# Tuning a nanobody against a phage tail assembly chaperone

The target, a Hyphomicrobiales phage tail assembly chaperone: MTKKATTANVILDYPFEHDGREISSLSFRRMRAGDTLIGEKYSNEEQAGFALLAVLAGVDLEVIERLDVEDLEKATRGAAPLMGKQGVLTLKQLDARDEYLTE

The starting nanobody: QVQLVESGGGLVQAGGSLRLSCAASGLTISDFNMGWFRQAPGKEREFVAAISKRGRTYYADSVKGRFTISRDNSKNTQYLQMNSLKPEDTAVYYCAANNWFFVSFESFYVYWGQGTQVTVSS

Predicted structure:
Amino acid sequence: MTKKATTANVILDYPFEHDGREISSLSFRRMRAGDTLIGEKYSNEEQAGFALLAVLAGVDLEVIERLDVEDLEKATRGAAPLMGKQGVLTLKQLDARDEYLTE
Amino acid sequence: QVQLVESGGGLVQAGGSLRLSCAASGLTISDFNMGWFRQAPGKEREFVAAISKRGRTYYADSVKGRFTISRDNSKNTQYLQMNSLKPEDTAVYYCAANNWFFVSFESFYVYWGQGTQVTVSS
């Protein structure tokens, strides 16, 4: 049996500087049950989503907020399998949309 | 096969109202975040409003207080009530669905309607 991935490394297409350092990649860990409490800190689900990605990547929230939109999608796709069954389903739906658009 | 079909567009005088409908088939709208985007001639498509799976609503600043998004799960249809319309609201309005938490970014929307024209004359 093949083990599920425990991390995902995402190379950014649009690197940027944060706190004097270049951010050119993000490395996400698997989501844990405690991470579900992140959303209680924020006024809306979208902000909670940014915060969740930041926690899984071990970076400041501002790093996620400063991503190019294409890199946000890339990072989200990379992290999705680490977010349980819902993440896997959503990745499948995005892949199906992209297949339609390419042919 | 998933299909989203917008209706209710048309020509209206400034200050008037329209209600857009988006009837869905092939998906259950209560399982998705449902959104509205618009594209004016010569401009990029922009976020207008969304209603999440849990019923939380989101609005672009330019429409807050004037537009109201809602849904009727029994009819598998979402709605956009547009009041106090302005000429700058003139655009093609698109219904869209996503199953992700980023409701204001079009790149996360996996299903799209063909659009309905809204024209607001001064």

The site was mostly helical. The nanobody's CDR2 met the target's S43, N44 and E45, while CDR3 laid aromatic side chains along a largely nonpolar surface including G49, F50, L53, L72 and M83, and hydrogen bonded to E46, Q93 and R97.

Each mutant was built on, and compared with, the best design so far, called the template. Mutations are always in the nanobody, whose numbering is sequential rather than an antibody scheme. All structures and outcomes here are computed predictions, untested by experiment.

## 1. R54→F/S107→P

This pair is expected to hurt, and it yielded no reliable pose. R54 in CDR2 had only grazed the target's E45, while the backbone of S107 in CDR3 had hydrogen bonded to the target's R97. Proline restricts the backbone and may have disturbed that bond, but either mutation could be responsible.

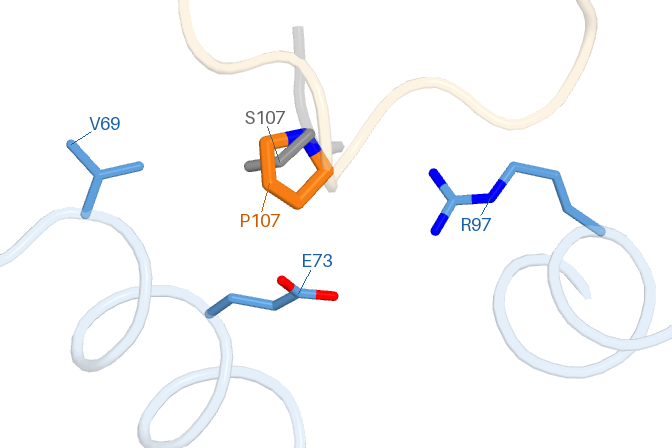
S107→P near the target's V69, E73 and R97, with the old side chain gray, the new one orange and target residues blue. In every panel, a dashed line is a polar contact in that particular model; a bond that most other predictions lack is treated as absent in the text.

## 2. W100→E

The mutant is expected to be a much weaker binder. W100 in CDR3 had covered the target's T76, A80, M83, G87 and T90, and with glutamate the model could not place the nanobody convincingly. A charged side chain was probably a poor substitute for that broad ring.

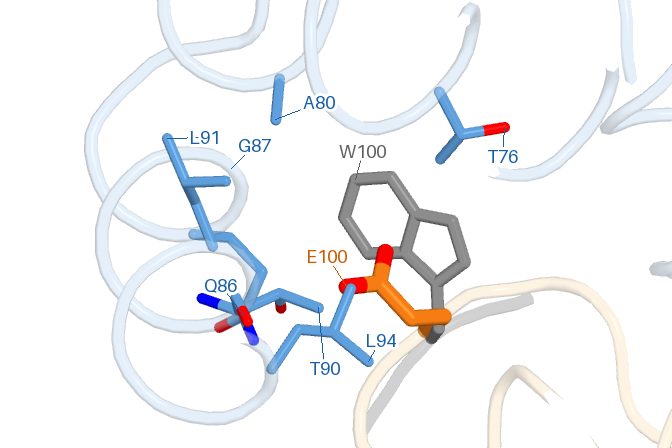
W100→E, laid onto the earlier pose, with the target's T76, A80, G87 and T90.

## 3. S52→H

Little change in binding is expected, so the template stayed. In CDR2, serine's hydrogen bond to the target's E45 gave way to histidine packing against it, and the nanobody's Y58 gained a hydrogen bond to N44. The gains and loss may have cancelled.

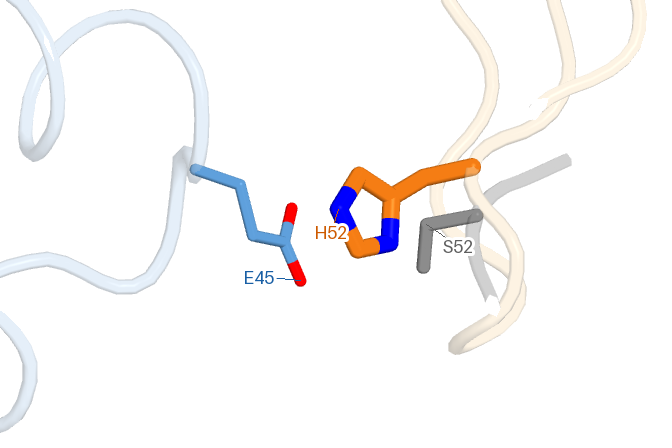
S52→H beside the target's E45.

## 4. S104→T/F105→Y

Together these CDR3 mutations are expected to help, and they entered the template. T104 kept serine's backbone and side-chain hydrogen bonds to the target's E46 and added packing there. Y105 retained phenylalanine's contacts with E46, F50 and V69 and also reached L72, while the nanobody's F102 picked up E46. Both mutations added a little bulk without sacrificing existing chemistry, which may explain their joint benefit.

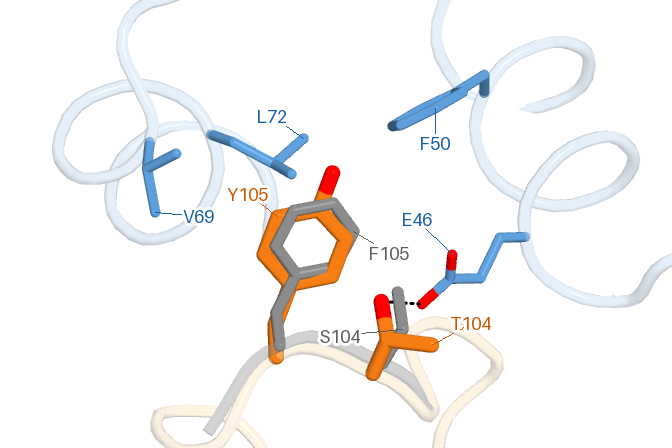
S104→T/F105→Y with the target's E46, F50, V69 and L72.

## 5. F32→Y/R56→N

This mutant is expected to be a stronger binder and became the template. F32 in CDR1 had made no lasting contact, but tyrosine, with its added hydroxyl, hydrogen bonded to the target's Q93. In CDR2, R56 had rested against N44; the shorter asparagine hydrogen bonded to the S43 backbone and to E45, against which it also packed. Either set of new polar contacts could account for the gain.

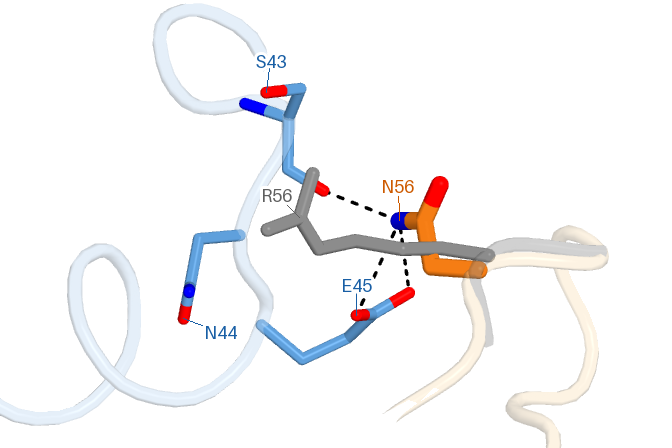
R56→N with the target's S43, N44 and E45.

## 6. S52→H/F101→I

Binding is expected to suffer badly, and no dependable pose emerged. S52 had bonded to the target's E45, and F101 in CDR3 had lain across G49, L52 and M83. Since S52→H was neutral on an earlier template, suspicion falls on losing the flat ring at 101, though F101→I was not tested alone.

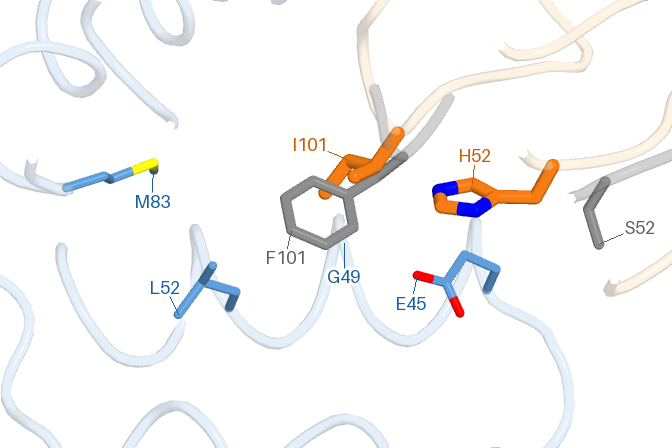
S52→H/F101→I with the target's E45, G49, L52 and M83.

## 7. S52→N/Y105→S

These mutations are expected to hurt greatly. The model found no convincing arrangement of the complex. Serine is too small to span the target's E46, F50, V69 and L72 as Y105 had, and asparagine may also have upset the hydrogen bond from position 52 to E45.

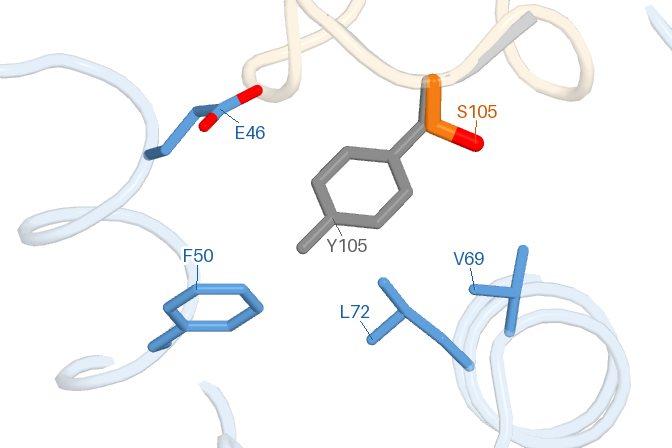
Y105→S, laid onto the earlier pose, with the target's E46, F50, V69 and L72.

## 8. R54→A/F102→I

A far weaker binder is expected from this pair. In the template, R54 had formed a salt bridge with the target's E45 and hydrogen bonds to the Y42 and S43 backbone; alanine merely brushed E45. F102 had nestled among E46, G49, F50, L53 and L72, of which isoleucine kept only F50. The nanobody's Y32 also lost its bond to Q93. Polar and nonpolar contacts vanished together, so their shares are unknown.

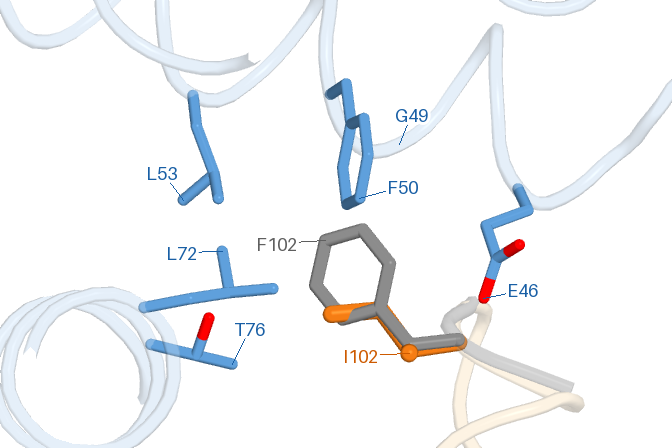
F102→I with the target's E46, G49, F50, L53 and L72.

## 9. T104→K

Lysine here is expected to hurt. Despite its opposite charge, it formed no salt bridge with the target's E46, and only the backbone hydrogen bond survived. The neighboring Y105 also lost its packing on E46 and F50. A short hydroxyl side chain apparently suited E46 better than a long, flexible positive one.

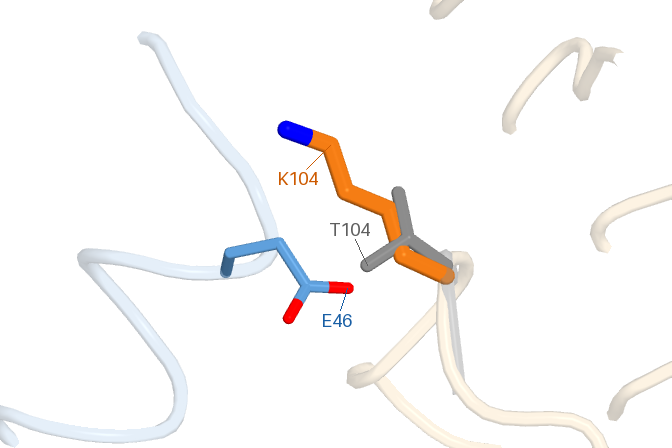
T104→K beside the target's E46.

## 10. F102→Y/V103→K

The double mutant is expected to bind much more weakly, and its placement was uncertain. A hydroxyl on the ring at 102 may have fitted poorly among the target's F50, L53 and L72. Alternatively, lysine may have disrupted the packing and backbone hydrogen bond that V103 had made with E46.

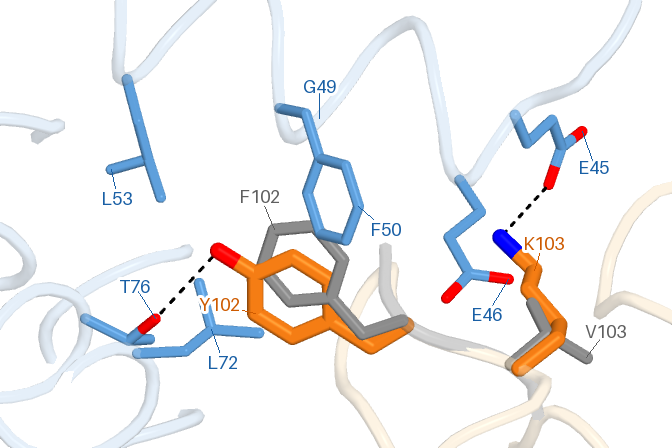
F102→Y/V103→K with the target's E46, F50, L53 and L72.

## 11. W100→D

This mutation is expected to weaken binding. Aspartate hydrogen bonded to the target's T90 but gave up tryptophan's packing on T76, M83, G87 and T90. Nearby CDR3 residues gained contacts, while the nanobody's Y32 and Y109 lost their bonds to Q93 and R97. As with glutamate, an acid seemed unable to replace the large ring.

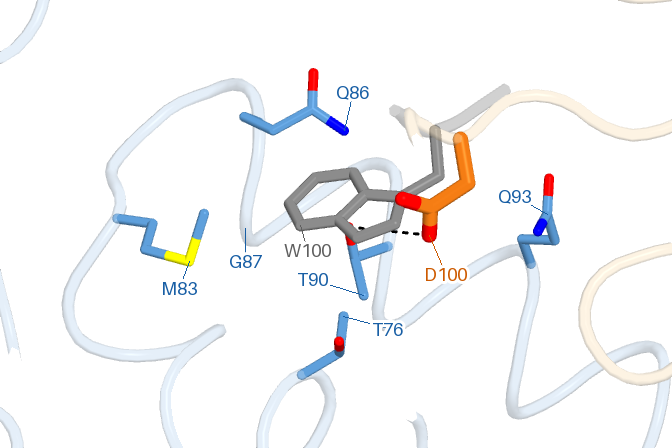
W100→D with the target's T76, M83, G87 and T90.

## 12. F108→D

The result is expected to be a weaker binder. F108 in CDR3 had leaned on the target's L72, E73 and T76; aspartate made only a backbone hydrogen bond to Q93, and the pose shifted. The nanobody's D31 gained a salt bridge with the target's K85, but Y32, N56 and Y58 all lost contacts. The ring had probably helped hold the nanobody in position.

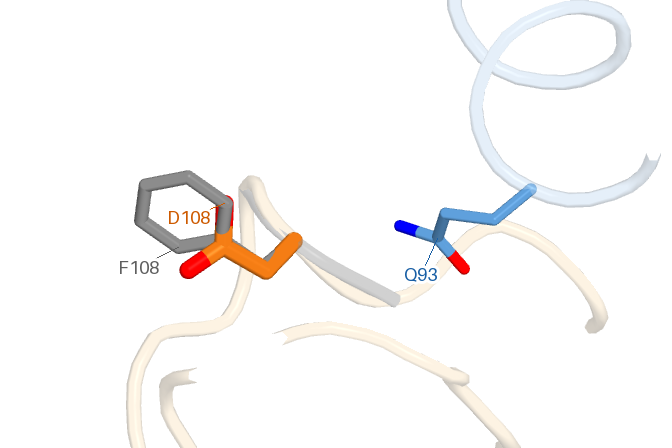
F108→D and the target's Q93, with the old binder laid onto the new pose.

## 13. F101→Y/F108→V

This combination is expected to hurt severely, and it produced no trustworthy pose. Position 101 stayed aromatic, adding a hydroxyl to the ring that had covered the target's G49, L52 and M83. Position 108 lost the ring that had reached L72, E73 and T76. This mutant alone could not separate the effects.

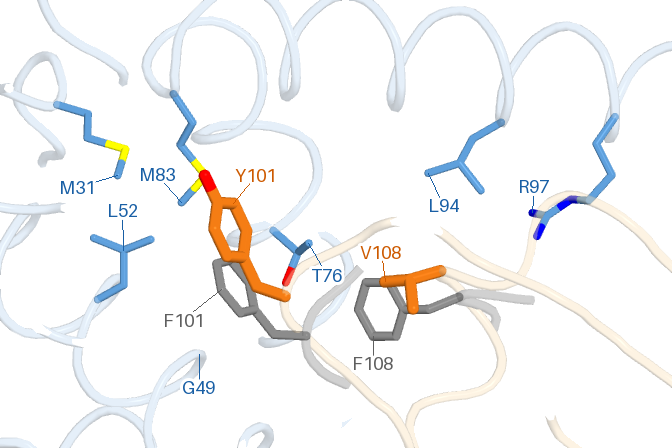
F101→Y/F108→V with the target's G49, L52, T76 and M83.

## 14. Y105→H/Y109→W

Much weaker binding is expected here. H105 hydrogen bonded to the target's E46 but gave up tyrosine's packing there and on F50, V69 and L72, and the nanobody's F108 lost L72 too. W109 in CDR3 preserved the backbone bond to R97. The contacts point toward the smaller, more polar ring at 105, without clearing tryptophan.

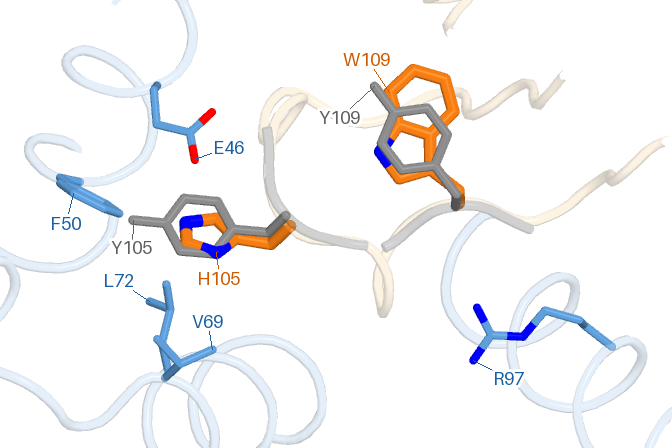
Y105→H/Y109→W with the target's E46, F50, V69, L72 and R97.

## 15. F101→Y

On its own, this mutation is expected to help, and it joined the template. Tyrosine stayed on the target's G49 and L52 and exchanged M83 for A48, while the nanobody's W100 gained Q86. No new hydrogen bond appeared, so the benefit may have come from better packing. That suggests F108→V drove the loss in mutant 13.

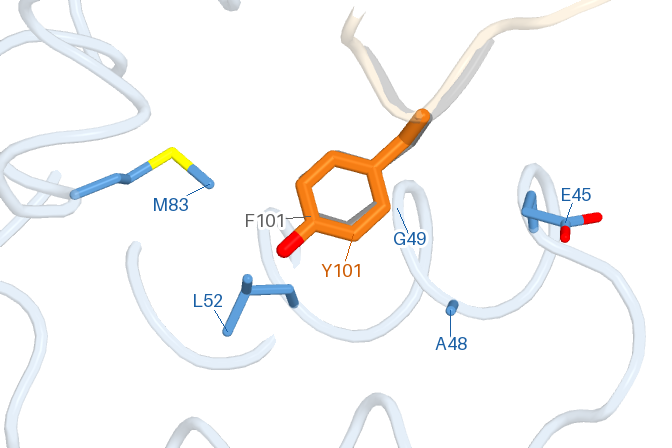
F101→Y with the target's A48, G49, L52 and M83.

## 16. F108→T

Threonine is expected to make a far weaker binder. F108 had packed against the target's E73 and T76, and without it the model settled on no clear pose. Like aspartate and valine, threonine was probably too short to fill the ring's place.

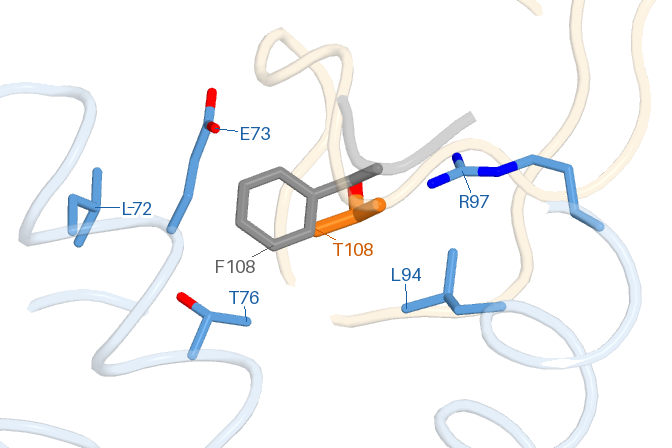
F108→T with the target's L72, E73 and T76.

## What this target wants

The best design was mutant 15, carrying F32→Y/R56→N/F101→Y/S104→T/F105→Y. It had a confidently modelled interface and is expected to be a much stronger binder than the start.

Its sequence: QVQLVESGGGLVQAGGSLRLSCAASGLTISDYNMGWFRQAPGKEREFVAAISKRGNTYYADSVKGRFTISRDNSKNTQYLQMNSLKPEDTAVYYCAANNWYFVTYESFYVYWGQGTQVTVSS

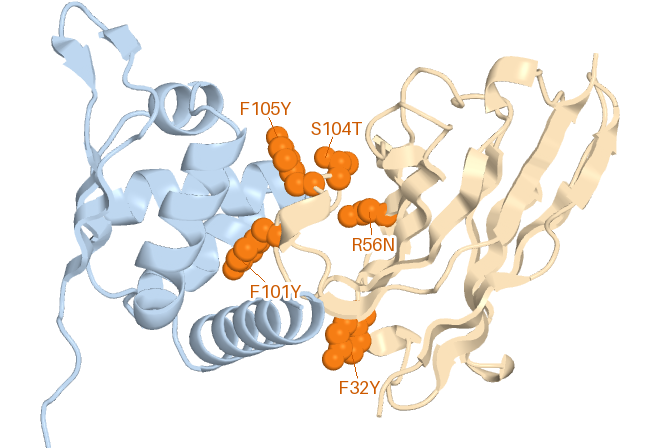
The final complex, with the target pale blue, the nanobody pale orange and the mutated side chains as orange spheres.

The predictions favor large aromatics along CDR3: W100 over the target's T76, M83, G87 and T90, Y101 over A48, G49 and L52, F102 among F50, L53 and L72, Y105 against V69 and L72, and F108 on E73 and T76. The evidence is most direct at 100, 101 and 108, which were mutated alone.

Around these rings, they favor neutral hydrogen-bonding side chains: S52, N56 and Y58 at the target's E45, T104 at E46, and Y32 at Q93. The best design also kept R54 bonded to the Y42 backbone, and backbone bonds from S107 and Y109 to R97.

They argue against acids at 100 or 108, lysine at 104, and shrinking the CDR3 rings. Every mutant that replaced one of those five rings with something smaller is expected to bind more weakly, even where a new hydrogen bond formed.